Side-chain replacements in a nanobody against a Helcococcus phosphoesterase

The binder covered a patch of strands and adjoining loops on a phosphoesterase from Helcococcus, where exposed backbone lay among methionines, lysines and glutamates. The target sequence may represent one domain of the protein. Every structure here was computed, and every statement about binding was inferred from those models without any measurement.

Target sequence: MKILVLSDTHGNNNPFIRQLKNHEDAELIIHLGDMVEDAKEIQKYAPCMVKVVRGNNDYYSDNTQWHELIRVKGHKILLTHGHLEGVSYGIDKLVQKAKQSDVEMVMYGHTHRYDYREVDGITVLNPGSAGYDRGGEYESFVILNVTEEKIDVERVKL

Starting nanobody sequence: QVQLQESGGGSVQAGGSLTLSCAASGYPFSKLTMGWFRQAPGKENEGVAAITASDGSTTYADSVKGRFTISRDNAKDTVYLRMNSLKPEDTAIYYCASNSLSESSFEVWFYWGQGTQVTVSS

In silico complex, binder last:
């Protein structure tokens, strides 16, 4: 199962939208917040459902949540923007929330920095910012290729 | 975004009947595959029934076949679980769930409701 994951577009949607022609086989798109309106715009061009969680700049909450759980091929994944977990100061609270939610993976945004690591048996992923990178690298999104056995992560430069 | 709201939970004696409802909003209901899950105290969440968007095909857990019926009303954006011949082991929190895929299985679900309690007394 192919999933696209992006975050922190901040109105700069066009680089990601141009990529969608290369990913018509995507079965889910996940936007990790900042901004919900960007996910609504992306939905107009998406080949599949766009799921969004609210970021710290998302004051309009119609039909959106701060945290979401998904199940994919037996994998449990927590979705959050990460601002409520204080991810700017470290991922300790994020990892604690993932453990409390009994997930194998948590995906977050907010920092505008790519992150992919394992902490205490939890996979932690930030796709980076699709709008503006703060990591001194490049804007990006992530492809998840999910099987019953594993979740493969591929970072894609925008 | 999909929002799911369950209703119709409550207490019933063994052998009784109960019908659960789930109203969906925020996405075209005709494109949603809908399902029911349950979690009993101290047990894993398990699939109960699912119904596809595409052709209304249904899947049931073996434990509920012949007793439970899933149905959908696309005019009301609502899915139902009619539960007959209820047993104490059917006691659980029942969750509505959805995805946008064309097949019913218990493996892939993008949205979850808040849950509604069903209690079956002996």
């Amino acid at each position: 199962m192919k999933i696209l994951v992006l975050s922190d577009t901040h109105g700069n949607n066009n680089p990601f939208i141009r990529q969608l022609k290369n990913h018509e086989d995507a079965e889910l798109i996940i936007h990790l917040g900042d901004m919900v309106e960007d996910a609504k715009e992306i939905q107009k061009y998406a080949p599949c459902m766009v799921k969004v969680v609210r970021g710290n700049n998302d004051y309009y909450s119609d039909n959106t949540q701060w945290h979401e759980l998904i199940r994919v091929k037996g994998h449990k994944i927590l979705l959050t923007h990460g601002h409520l977990e204080g991810v700017s100061y470290g991922i300790d609270k994020l990892v604690q929330k993932a453990k409390q939610s009994d997930v194998e993976m948590v995906m977050y945004g907010h920092t505008h920095r790519y992150d992919y690591r394992e902490v205490d048996g939890i996979t932690v992923l930030n796709p980076g910012s699709a709008g503006y990178d703060r990591g001194g690298e490049y804007e990006s999104f992530v492809i998840l290729n999910v099987t019953e056995e594993k979740i493969d992560v591929e970072r894609v430069k925008l | 975004q999909v929002q799911l709201q369950e209703s119709g939970g409550g207490s019933v004696q063994a052998g009784g009947s109960l019908t659960l409802s789930c109203a969906a909003s925020g996405y075209p209901f005709s494109k949603l595959t809908m399902g029911w899950f349950r979690q009993a105290p101290g047990k894993e969440n398990e699939g109960v029934a699912a119904i596809t968007a595409s052709d209304g095909s249904t899947t049931y857990a073996d434990s509920v076949k012949g007793r439970f019926t899933i149905s959908r009303d696309n005019a009301k954006d609502t899915v139902y679980l009619r539960m007959n011949s209820l047993k104490p082991e059917d006691t659980a929190i029942y969750y509505c769930a959805s995805n946008s895929l064309s097949e019913s299985s218990f493996e892939v679900w993008f949205y979850w409701g808040q849950g509604t309690q069903v209690t079956v007394s002996s």

Residues are numbered sequentially along each chain, without an antibody numbering scheme. The starting nanobody, a 122-residue VHH, made most of its contacts through CDR3. Tyr27 of CDR1 also touched the target, as did the framework residues Gln1 and Gln3. Each variant was made from the running best, initially this design, and compared with it.

The first variant was W109F, in CDR3, where the binder's Trp109 formed a backbone-to-backbone hydrogen bond with the target's Arg71. It was predicted to diminish binding greatly, and the model could not place the nanobody with confidence. Phenylalanine can make the same backbone bond, so the contacts did not explain the loss.

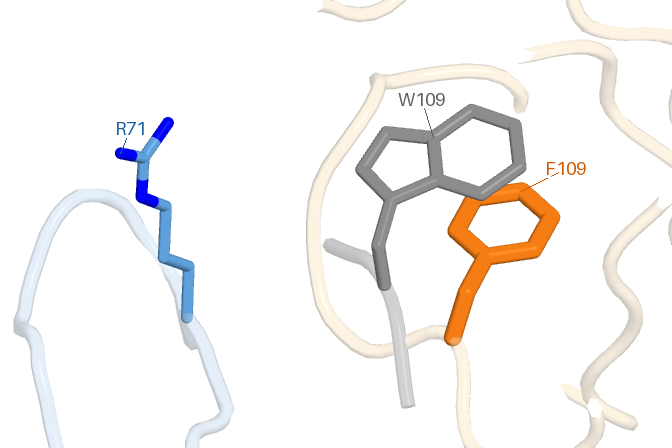
W109F is shown with the target's Arg71, with the old side chain in gray, the new one in orange and target residues in blue. Dashes in these pictures mark polar contacts in a single prediction; the text counts only contacts that most of the models share.

L32I+Y111R changed Leu32 of CDR1, which only grazed the target's Met49, and Tyr111 of CDR3, which rested against Met49 and Lys51. Predicted binding was sharply diminished, and no reliable pose emerged. An arginine beside Lys51 may have been repelled, though the two replacements could not be judged separately.

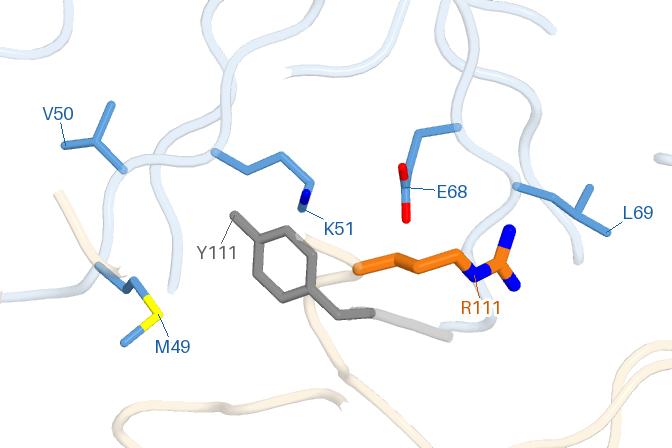
Y111R is shown with the target's Met49, Val50, Lys51, Glu68 and Leu69.

Y27L+V108T altered two hydrophobic contacts, the binder's Tyr27 against the target's Met49 and its CDR3 residue Val108 against Met1. The pair was predicted to diminish binding severely. With the pose uncertain, it was unclear whether losing the aromatic ring, adding a hydroxyl or both had done the harm.

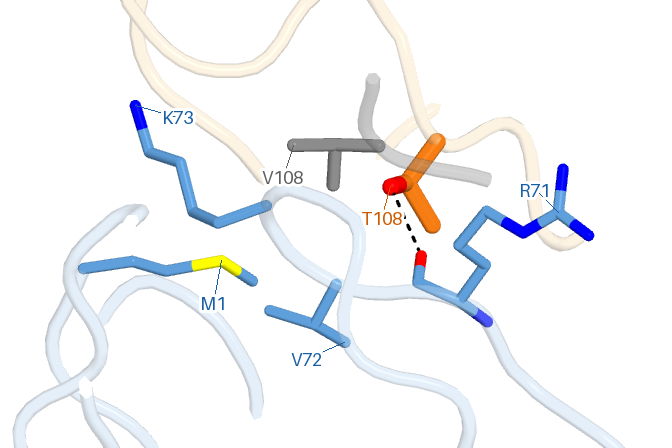
V108T is shown with the target's Met1, Arg71, Val72 and Lys73.

Y111I replaced only the tyrosine lying against the target's Met49 and Lys51. This was predicted to diminish binding. Isoleucine still touched Met49, as the binder's Val2 now did, but the Lys51 contact disappeared, along with a hydrogen bond from the binder's Gln1 to the target's Val50 backbone. A short hydrocarbon side chain probably had little to offer the lysine.

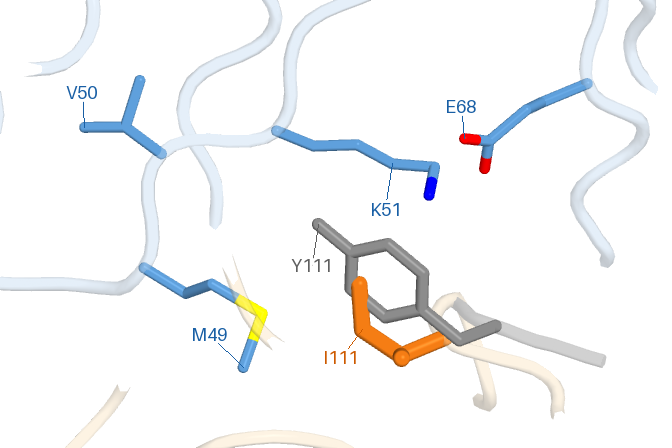
Y111I is shown with the target's Met49, Val50, Lys51 and Glu68.

In Y27E+E107N, the tyrosine on the target's Met49 was replaced together with Glu107 of CDR3, which bonded backbone to backbone with the target's Lys73 and sat near the like charge of Glu148. The prediction was for greatly diminished binding, with no dependable placement of the nanobody. A carboxylate is a poor packing partner for methionine, making position 27 a plausible but unproven cause.

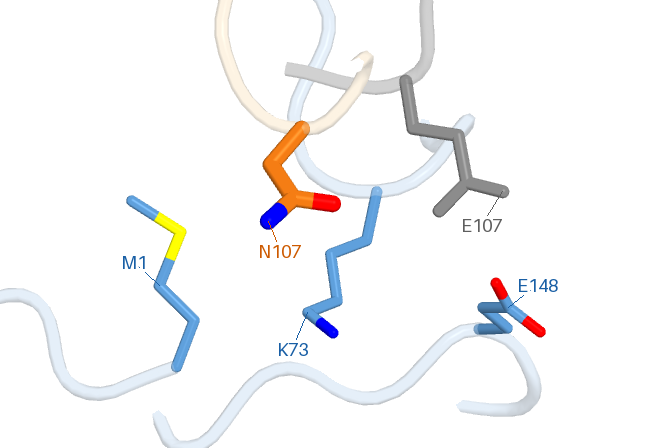
E107N is shown with the target's Met1, Lys73 and Glu148.

V108T+Y111Q combined replacements of the valine against the target's Met1 and the tyrosine against Met49 and Lys51. It was predicted to boost binding greatly and became the running best. Thr108 kept the Met1 contact, reached Val72 and hydrogen-bonded to the Lys73 backbone, while Gln111 hydrogen-bonded to Lys51. Elsewhere, the binder's Val2 and Tyr27 gained contacts with Met49 and its Glu107 packed against Lys73, although Gln1 lost its bond to Val50. Both new side chains appeared to supply polar partners for the target, and either could have driven the gain.

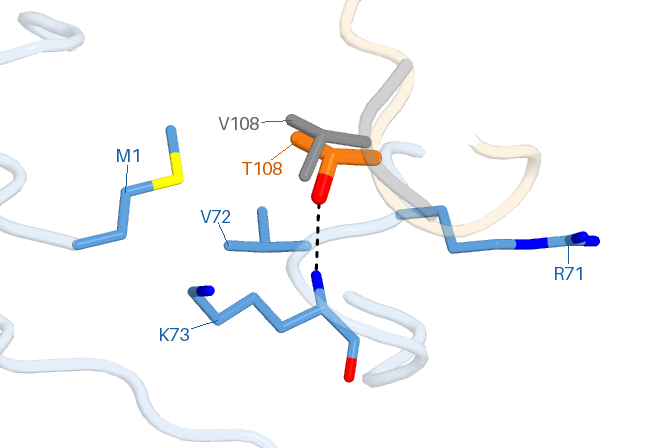
V108T is shown with the target's Met1, Arg71, Val72 and Lys73.

W109F was then made in the design carrying Thr108 and Gln111, where Trp109 still bonded through its backbone to the target's Arg71. Here the replacement was predicted to boost binding, and it was carried forward. Phe109 retained that bond and the binder's Gln1 regained its bond to the target's Val50, while Val2, Tyr27 and Phe110 each gave up a contact with Met49. These shifts did not clearly account for the gain. The same replacement had fared badly in the starting design, so its effect apparently depended on the neighboring residues.

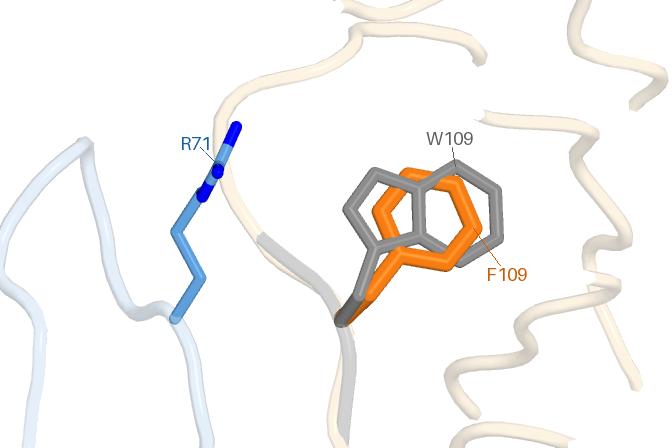
W109F is shown with the target's Arg71.

L32V+F110V shortened Leu32, at the fringe of the target's Met49, and Phe110 of CDR3, which nestled against Met1 and Leu28 and made a backbone hydrogen bond to Lys51. A large drop in binding was predicted. Val32 remained marginal, and Val110 kept Leu28 and the Lys51 bond but exchanged Met1 for Ile70. The binder's Gln1 also lost contacts with the target's Val50 and Val52, and its Phe106 lost a backbone bond to Arg71. Valine may have been too small for the hydrophobic patch, though position 32 could have contributed.

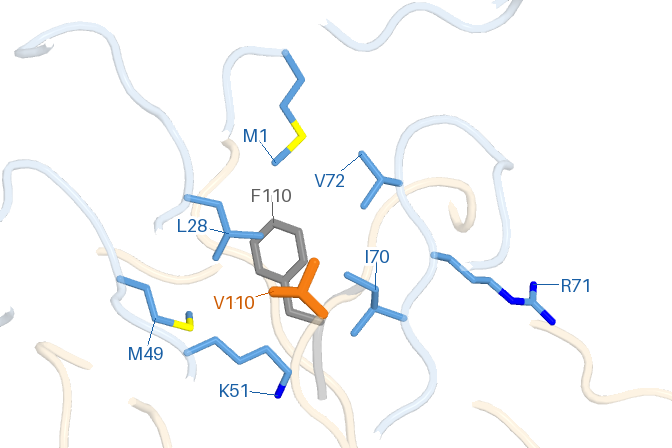
F110V is shown with the target's Met1, Leu28, Met49, Lys51, Ile70, Arg71 and Val72.

Y27G+F109N removed two aromatic rings, that of Tyr27 on the target's Met49 and that of Phe109, whose backbone paired with Arg71. Together they were predicted to diminish binding heavily, leaving no trustworthy pose. Lost packing or a change in loop shape could have been responsible.

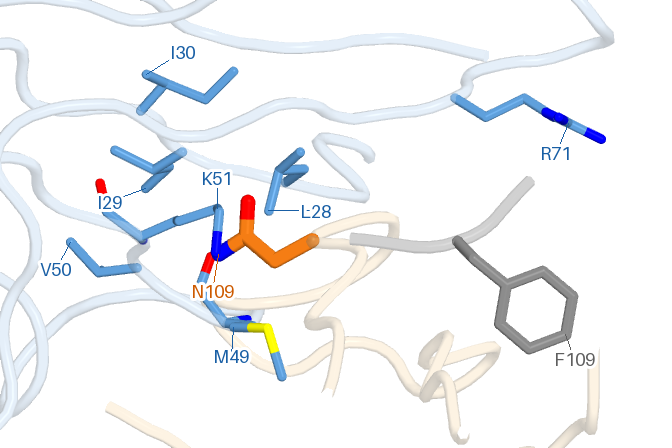
F109N is shown on the earlier design's pose with the target's Leu28, Ile29, Ile30, Met49, Val50, Lys51 and Arg71.

Y27T changed only the CDR1 tyrosine that leaned on the target's Met49. On its own it was predicted to diminish binding greatly. Thr27 made no lasting contact with the target. The binder's Phe110 picked up Met49, but Gln1 lost contacts with Val50 and Val52, and Phe106 lost its bond to Arg71. Threonine was probably too short to stand in for the ring, which suggested that losing Tyr27 had also hurt the earlier pairs.

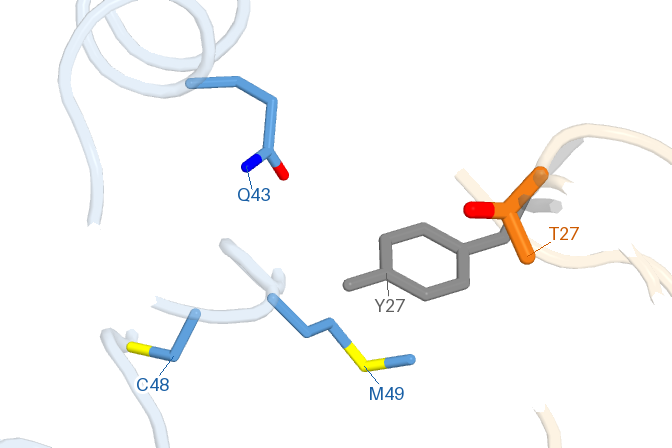
Y27T is shown with the target's Gln43, Cys48 and Met49.

E107D+Q111D put aspartate at two CDR3 positions. Glu107 had been packing against the target's Lys73 and Gly74 and bonding to their backbones, and Gln111 had been hydrogen-bonding to Lys51. A boost in binding was predicted, and this variant became the running best. Asp111 formed a salt bridge with Lys51, while Asp107 kept both backbone bonds and the Lys73 packing but lay near the target's Glu148. The binder's Glu103 gained a salt bridge to Lys73, and Phe106 lost its bond to Arg71. Charge pairing with the two lysines was a likely benefit, although neither replacement was isolated.

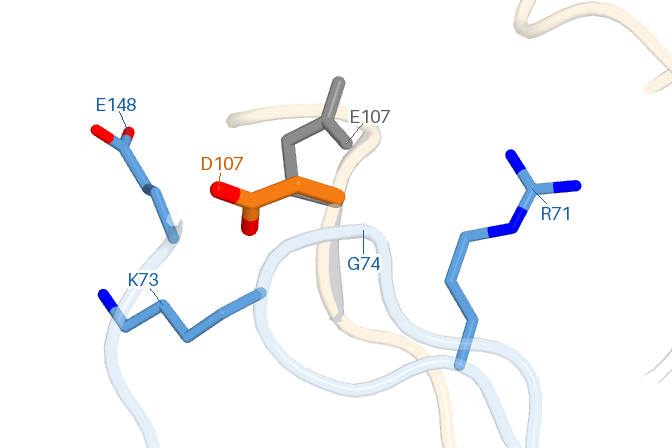
E107D is shown with the target's Arg71, Lys73, Gly74 and Glu148.

L32I+D111E changed the leucine that brushed the target's Met49 and lengthened the aspartate paired with Lys51. Binding was predicted to diminish. Glu111 preserved the salt bridge but came close to the target's Glu68, Ile32 had no consistent contact, and the binder's Gln1 lost its bond to Val50. The extra methylene may have carried the negative charge too near another acid, although an effect of Ile32 could not be excluded.

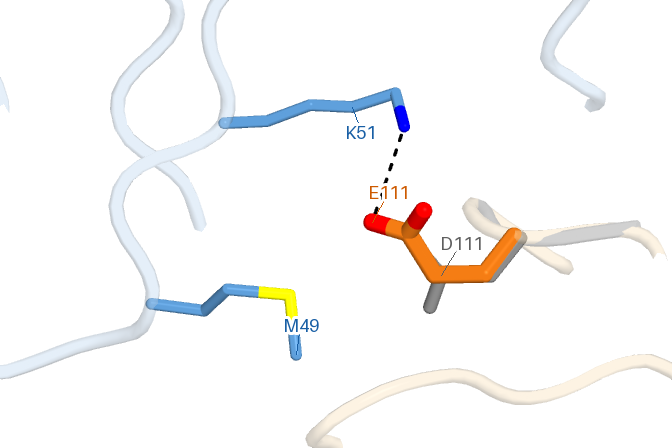
D111E is shown with the target's Met49 and Lys51.

T108V restored the original valine in place of the threonine that touched the target's Met1 and Val72 and hydrogen-bonded to the Lys73 backbone. The reversal was predicted to diminish binding substantially. Valine packed against Met1 and Lys73 but lacked the hydrogen bond and the Val72 contact. The binder's Leu101 also came away from the target's Glu27, while Gln1 gained a contact with Asn63. Because valine and threonine are nearly the same shape, the comparison pointed to the hydroxyl as the valuable feature.

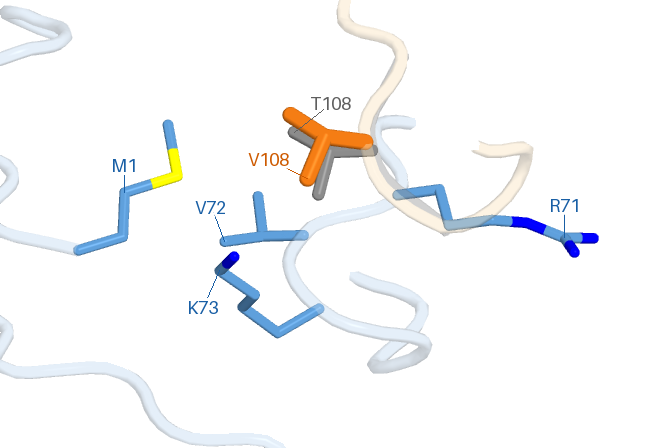
T108V is shown with the target's Met1, Arg71, Val72 and Lys73.

Y27G+D111N stripped away the side chain resting on the target's Met49 and neutralized the one bridging to Lys51. Predicted binding fell steeply. Gly27 held no stable contact, Asn111 made a hydrogen bond to Lys51 in place of the salt bridge, and the binder's Gln1 lost its bond to Val50. Given the result for Y27T, the missing tyrosine might have sufficed, so the value of the charge at 111 remained uncertain.

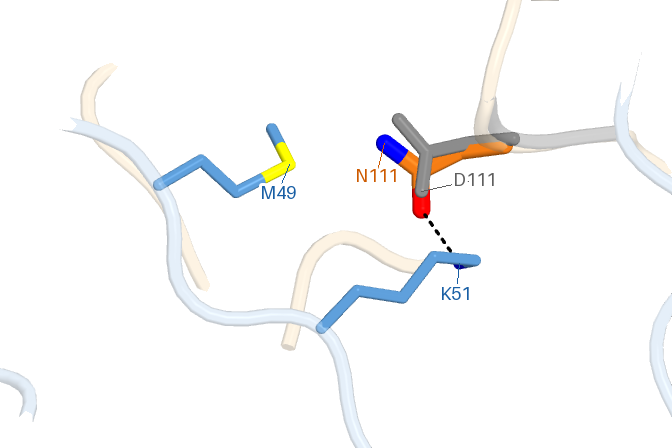
D111N is shown with the target's Met49 and Lys51.

D107N neutralized the aspartate that bonded to the backbones of the target's Lys73 and Gly74, packed against Lys73 and sat near Glu148. It was predicted to leave binding essentially unchanged, and Asp107 stayed. Asparagine kept the backbone bonds and packing and added a hydrogen bond to Glu148. Relieving the apparent repulsion brought no clear benefit, suggesting that this position worked mainly through its backbone.

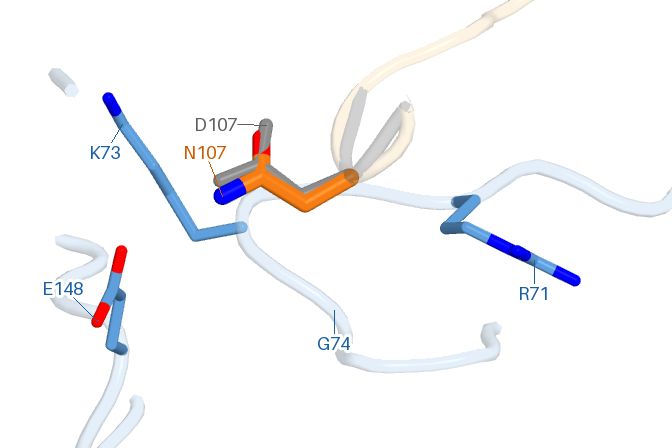
D107N is shown with the target's Arg71, Lys73, Gly74 and Glu148.

The best design overall carried E107D+V108T+W109F+Y111D, all in CDR3. Its interface was modelled with confidence, and the four replacements together were predicted to boost binding greatly over the start.

Final nanobody sequence: QVQLQESGGGSVQAGGSLTLSCAASGYPFSKLTMGWFRQAPGKENEGVAAITASDGSTTYADSVKGRFTISRDNAKDTVYLRMNSLKPEDTAIYYCASNSLSESSFDTFFDWGQGTQVTVSS

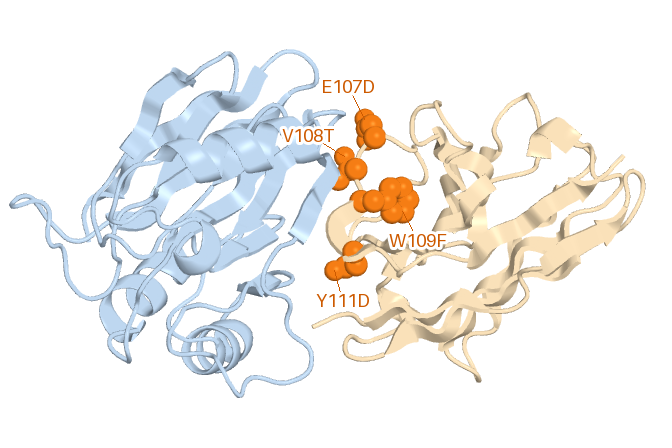
The whole final complex is shown with the target in pale blue, the binder in pale orange and the side chains that differ from the start as orange spheres.

For this target, the predictions favored a CDR3 whose residues 107, 109 and 110 made backbone bonds to the target's Lys73 and Gly74, Arg71, and Lys51, respectively. The binder's framework added support, with Gln1 bonding to the target's Val50 and Val52, Gln3 to Asn63 and Trp112 to Leu69. The clearest side-chain preferences in the binder were tyrosine at 27, to cover the target's Met49, and threonine at 108, to pack against Met1 while bonding to the Lys73 backbone. Phenylalanine was favored at 109 once 108 and 111 had changed. Less certainly, the models preferred a large hydrophobic residue at 110, against the target's Met1 and Leu28, and a polar partner for Lys51 at 111, with aspartate in the best design. Position 107 accepted aspartate or asparagine about equally.

The predictions argued against shrinking the binder's Tyr27, removing the hydroxyl at 108 or putting isoleucine at 111. Valine at 110, asparagine at 109, arginine, glutamate or asparagine at 111, and replacements of Leu32 also appeared in variants with weaker predicted binding, but only in pairs, which made them more tentative things to avoid.